Q: What are the two sequences?

A: The target is a cyclic nucleotide-binding domain-containing protein from Chloroflexota: MIDSIFPLRESELFSGLSSGDLSSIANMCVDSRVGEGAMLFAQGHNAAWLYIVTDGLIALQTSMRAPHAGQPRSTTVALCGRGEIVGWSAMMEPFRYVLSASAWHDCRLIAIDASLLRRSLDSNPLIGFVVMQSLFQVMSRRAHQVTEALVKERQATAARMRTNTDW

The starting binder is a nanobody: EVQLQASGGGLVQPGGSLRLSCAASGITISGLYMSWYRQAPGKQREVVATISNNDFKYYQDSVEGRFTISRDMAKNTVYLQMNSLKPEDTAVYFCNAVSQSGGFSEYWGQGTQVTVSS

Computed backbone of the complex, before any changes:
Amino acid sequence: MIDSIFPLRESELFSGLSSGDLSSIANMCVDSRVGEGAMLFAQGHNAAWLYIVTDGLIALQTSMRAPHAGQPRSTTVALCGRGEIVGWSAMMEPFRYVLSASAWHDCRLIAIDASLLRRSLDSNPLIGFVVMQSLFQVMSRRAHQVTEALVKERQATAARMRTNTDW
Amino acid sequence: EVQLQASGGGLVQPGGSLRLSCAASGITISGLYMSWYRQAPGKQREVVATISNNDFKYYQDSVEGRFTISRDMAKNTVYLQMNSLKPEDTAVYFCNAVSQSGGFSEYWGQGTQVTVSS
């Protein structure tokens, strides 16, 4: 589907794989675009695609509960640029996106069919191990970023509650 | 206190050039995403160019090939070199910085006016 393996080799997920293995993964991939401000995928939705950013910036966002109205708020937890992965949720049960993704800039991406990728990694344990180690690093980084966003939001909420009670 | 001070705007003829500067204080620009936005009268603010934390550069299609974003770590300053200016580039230009260290933080500078008119 895609013409070049270089974006795959450049990515944080597939570096170190052979050209033959990268060509096999390329067959599971399609080019994708998302315009500035548009949503690539929504938190809670079915996660069928894993993405590599090839140009532009993606904002990862999560909904957080508003302290006084119960209304959710969207909070940006990270920007992802060239070579970075978004949508790791497509690789792990329950296959639902844990964050929303939207374009901070106009973006070009490679979309990877996650069910095909999972089957390919299952059938080739050596490649599967390497790719899953890289995926774990991505997941770890995302968990830290979400944790930092939660801590920051709790601190901001506490400051607003103190201001309201000090009348 | 983090501050971004944008400067370098002015009036210029079509085809001319300007260089915008965004000097940061209270934060080191190393490791930040730095962007230039612009807002023309009656229009929404739009991103023009971004330099990533590892120096990848992104441009709006309408300015690619004409504008160049760069940074100088020693001066803690980001630049936008604007060449071949057109009347449609007329806008207030804003500097933006994003830090991902210790949680996501976004900072804005005050705008600088760019006017391209004959």

Q: Where do they meet?

A: The target site includes strand residues D55, L57 and T76 to L79, loop residues E36, R82, W104 and H105, and helix residues E148 and K152. Numbering is sequential along each chain, with no antibody scheme. All structures and outcomes here are predicted, not measured.

Q: Edits are to the binder, and the reference is the best design so far. Its CDR3 residue F104 packs against target T76, V77, L79 and W104. With F104V alone, would binding stay the same?

A: Yes, it is predicted to stay about level, so the reference stands. Valine keeps T76, V77 and a backbone hydrogen bond to target K152, but loses L79 and W104. A smaller nonpolar group apparently suffices.

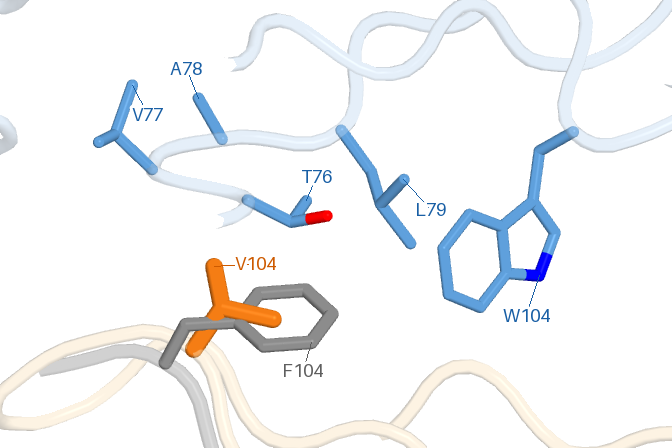
F104V beside target T76 to L79 and W104, with the old side chain gray, the new one orange and target residues blue. Dashes in these pictures mark polar contacts in a single prediction; the text counts only contacts that most of the models share.

Q: In CDR2, F56 rests on target R82, while Y58 contacts D55, G56, L57 and H105 and hydrogen-bonds to R82's backbone. Would F56L with Y58T be preferred?

A: No, the reference is predicted to bind far better. The variant has no reliable pose. Losing tyrosine's reach may matter, but the edits are not separated.

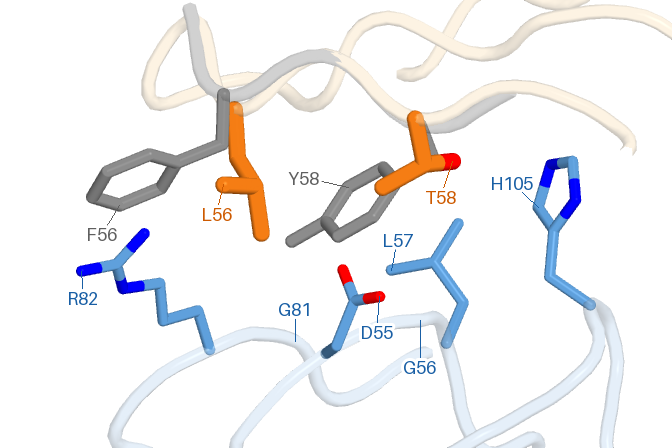
F56L and Y58T, laid onto the reference pose, near target L57, R82 and H105.

Q: Does F104R, replacing the ring on the target's T76 to L79 strand, improve recognition?

A: No, predicted recognition worsens sharply, with no dependable pose. A charge probably suits this largely nonpolar patch poorly.

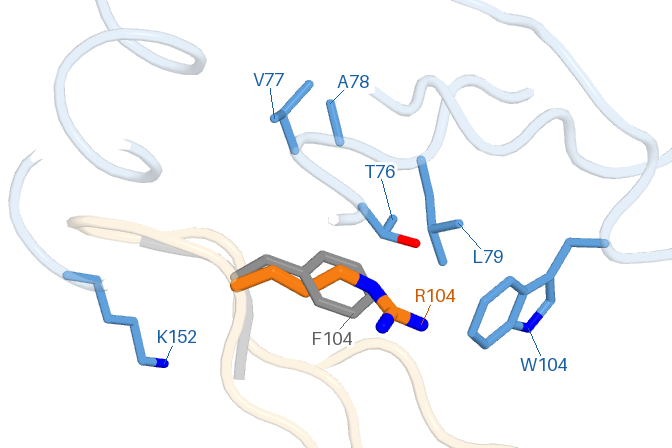
F104R, laid onto the reference pose, near target T76 to L79 and K152.

Q: CDR1's Y33 lies against target L57 and L79, and CDR3's G102 grazes E148. With Y33W and G102E, would binding hold?

A: No, it is predicted to fall steeply, and the pose is uncertain. Tryptophan could crowd the leucines, or glutamate could repel E148.

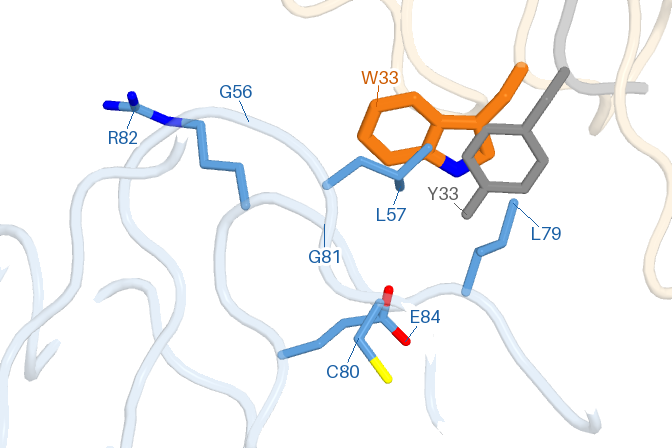
Y33W near target L57, L79 and R82.

Q: Binder E106 only brushes target W104. Would E106V be preferred?

A: No, neither is predicted to bind better. Valine makes no lasting contact, though binder V98 gains target W104 and F104 gains A78. The position seems peripheral.

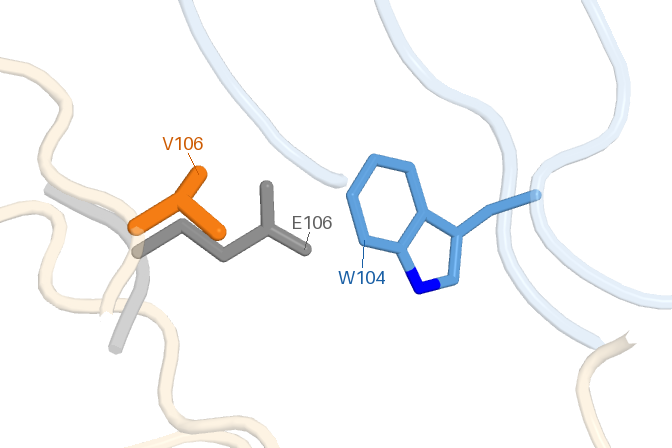
E106V near target W104.

Q: Does G102K, at the glycine skimming target E148, improve recognition?

A: No, predicted recognition worsens, and no clear pose emerges. Opposite charges alone apparently are not enough, and the contacts leave the loss unexplained.

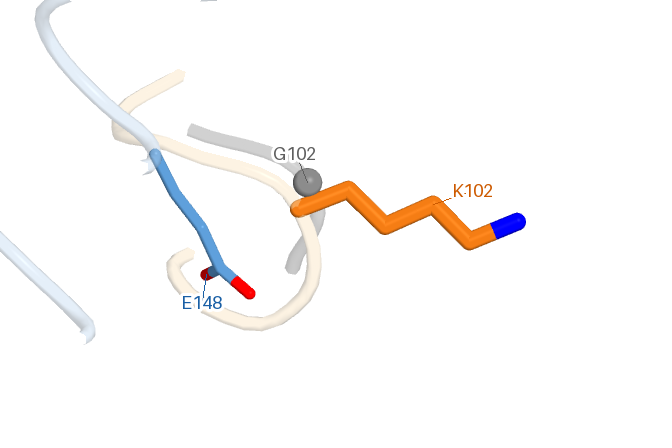
G102K near target E148.

Q: With only F104E, replacing the ring against target L79 and W104, would binding stay the same?

A: No, a large drop is predicted, without a settled pose. Both charges fare badly, suggesting a cost for burying either.

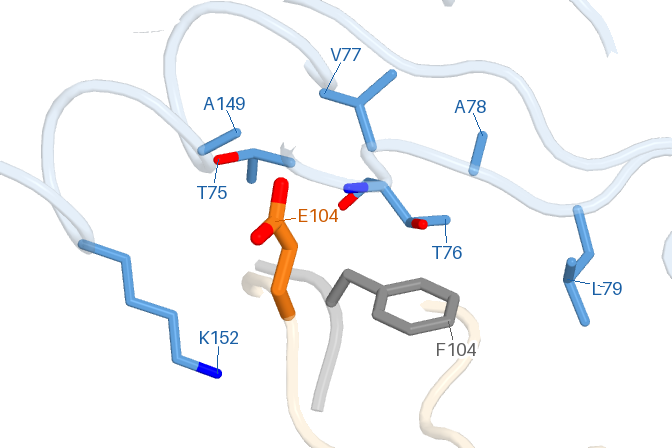
F104E, laid onto the reference pose, near target T75 to L79 and K152.

Q: Would the uncharged F104N be preferred on that same patch?

A: No, the reference is expected to bind far better, and the variant's placement is unresolved. Polarity itself seems unwelcome.

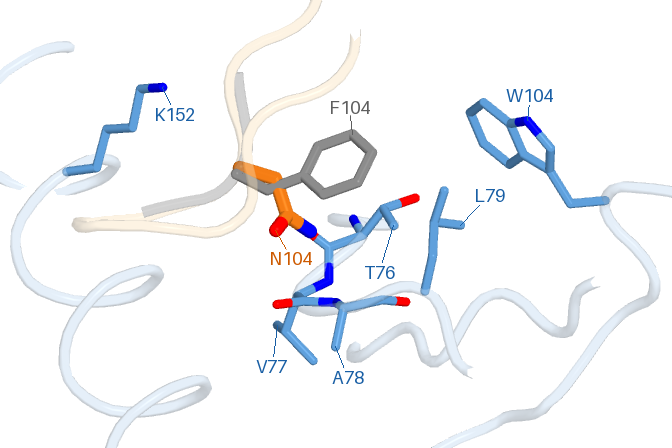
F104N, laid onto the reference pose, near target T76 to L79 and W104.

Q: Does Y33H with G102R, changing the contacts with the target's two leucines and E148, improve recognition?

A: No, predicted recognition is essentially unaffected, so neither edit is kept. Histidine retains L79 but loses L57, arginine merely grazes E148, and binder T50 stops packing against target H105. Why this pair is tolerated when G102K is not remains unclear.

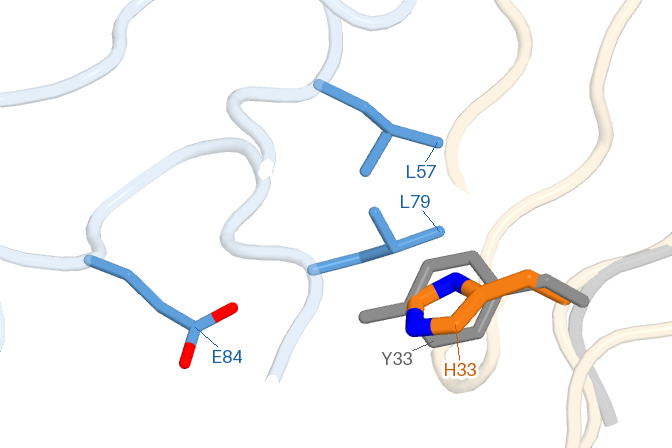
Y33H near target L57, L79 and E84.

Q: CDR2's T50 touches target L57 and H105, hydrogen-bonding to the latter. With T50S and F104G, which removes the ring on the strand, would binding hold?

A: No, it is predicted to drop greatly, with no trustworthy pose. Both edits remove nonpolar surface, a plausible cause.

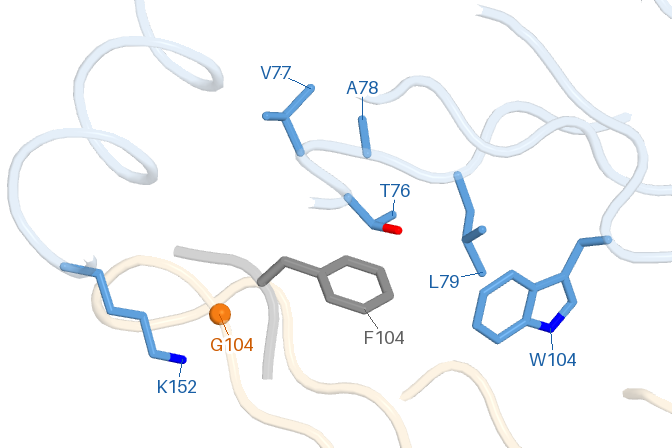
F104G, laid onto the reference pose, near target T76 to L79 and W104.

Q: Binder F104 and E106 both reach target W104, the latter only just. Would F104Y with E106I be preferred?

A: No, the reference is predicted to bind far better, and the variant lacks a convincing pose. Since E106V is tolerated, tyrosine's hydroxyl is the likelier cause, though it is not isolated.

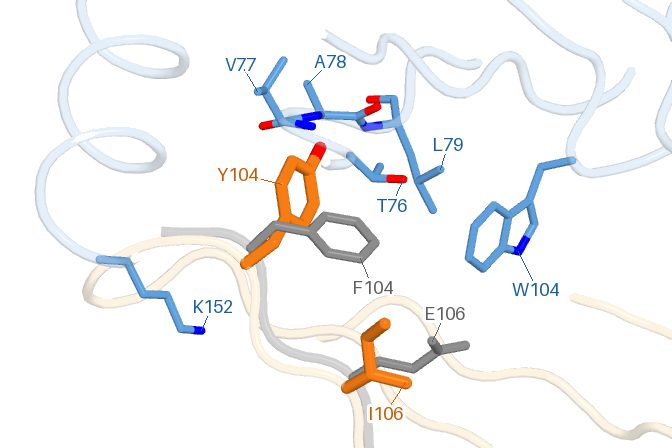
F104Y and E106I, laid onto the reference pose, near target T76 to L79 and W104.

Q: Binder G103 makes a backbone hydrogen bond to target E148, and T50 bonds to H105. Does T50S with G103F improve recognition?

A: No, predicted recognition is much worse, and the pose is undetermined. A ring might crowd the helix, but T50S, present in both pairs that lose heavily with it, could also be responsible.

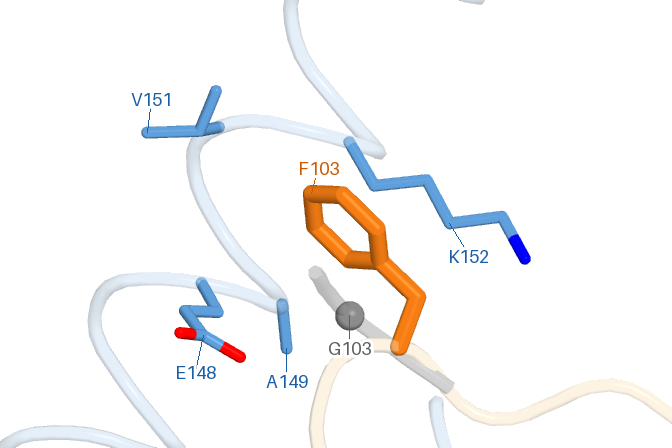
G103F near target E148, A149, V151 and K152.

Q: With only F56D, replacing the ring on target R82, would binding stay the same?

A: No, it is predicted to increase greatly, and this becomes the reference. Aspartate only brushes R82 here, while binder Y58 gains packing on R82 and V98 on target W104. A negative charge probably complements the arginine.

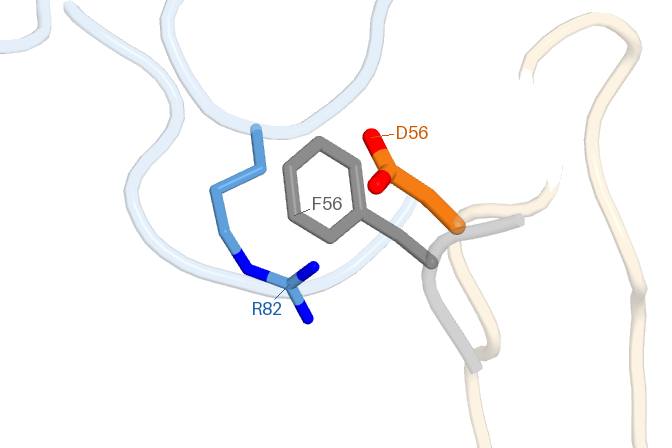
F56D near target R82.

Q: CDR3's V98 now sits against target W104. Would V98I be preferred?

A: No, the reference is predicted to bind better. Isoleucine keeps W104 and binder D56 forms a salt bridge with target R82, but Y58 stops packing on that arginine. The extra bulk may shift the fit.

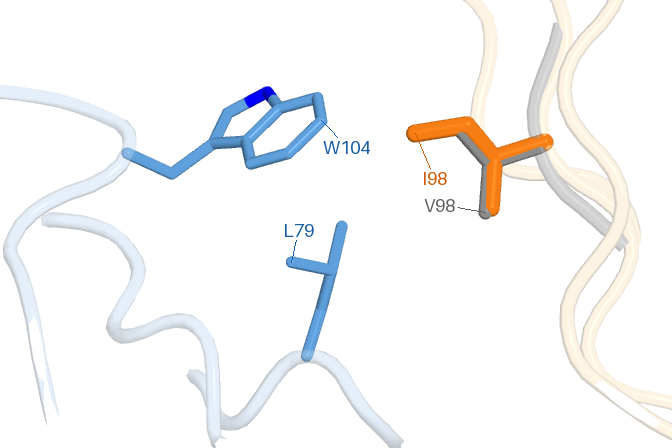
V98I near target L79 and W104.

Q: Y58 touches target G56, L57, R82 and H105 and bonds to R82's backbone. Does Y58N improve recognition?

A: No, predicted recognition worsens greatly. Asparagine makes only a hydrogen bond to target D55, and binder V47 loses target E36. New polar contacts elsewhere apparently cannot replace the ring's broad packing.

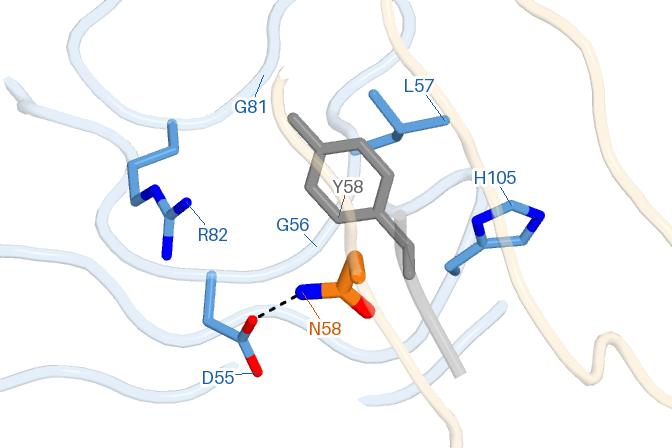
Y58N near target D55, L57, R82 and H105.

Q: Binder N53 has no stable contact, and Y59 skims target H105. With N53D and Y59F, would binding stay the same?

A: No, it is predicted to increase, and both edits enter the reference. Their contacts are unchanged, binder V98 loses target W104, and binder E46 nears the like-charged target E36. The contacts do not explain the gain, and neither edit can be credited alone.

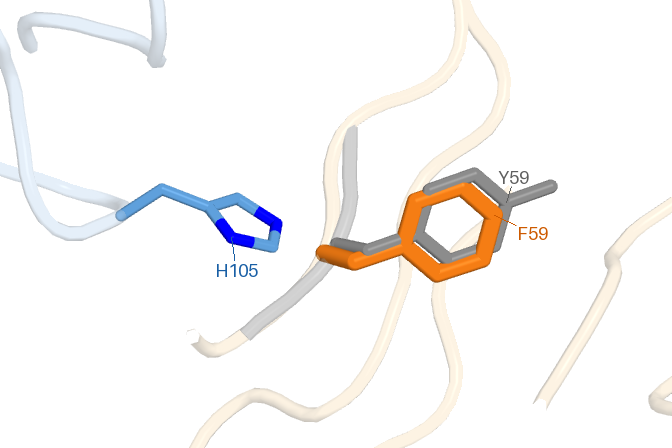
Y59F near target H105.

Q: F104 now contacts target T76, A78, L79 and W104, and binder S105 hydrogen-bonds to K152. Would F104I with S105G be preferred?

A: No, the reference is predicted to bind far better. Isoleucine packs on K152 instead, glycine grazes T75 and T76, and binder Y58 loses its bond to R82's backbone. Given valine's earlier tolerance, losing serine's bond may contribute, but either edit could drive the shift.

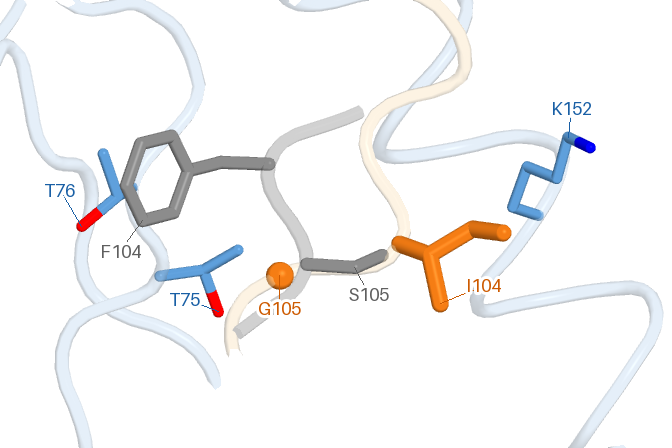
F104I and S105G near target T75, T76 and K152, with the old binder laid onto the new pose.

Q: Which design comes out best?

A: The one carrying N53D, F56D and Y59F, predicted to bind far better than the start, with a confidently modelled interface that includes the D56 salt bridge to target R82: EVQLQASGGGLVQPGGSLRLSCAASGITISGLYMSWYRQAPGKQREVVATISDNDDKYFQDSVEGRFTISRDMAKNTVYLQMNSLKPEDTAVYFCNAVSQSGGFSEYWGQGTQVTVSS

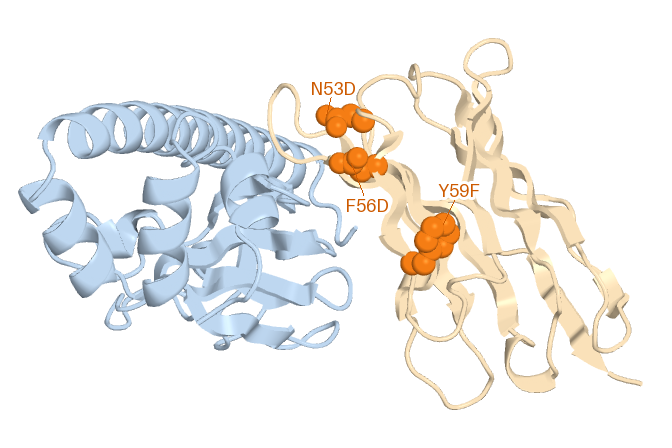
The whole final complex, with the target pale blue, the binder pale orange and side chains differing from the start as orange spheres.

Q: What does this target want from a binder?

A: The predictions favor aspartate at binder 56 facing target R82, tyrosine at 58 spanning G56, L57 and H105, and a nonpolar side chain at 104, phenylalanine or valine, on the T76 to L79 strand. D53 and F59 are favored as a pair. Supporting contacts come from binder Y33 and Q100 on target L79, Y37 on W104, T50 on H105 and S105 on K152. The predictions argue against charged or polar residues at binder 104, asparagine at 58, isoleucine at 98 and lysine at 102.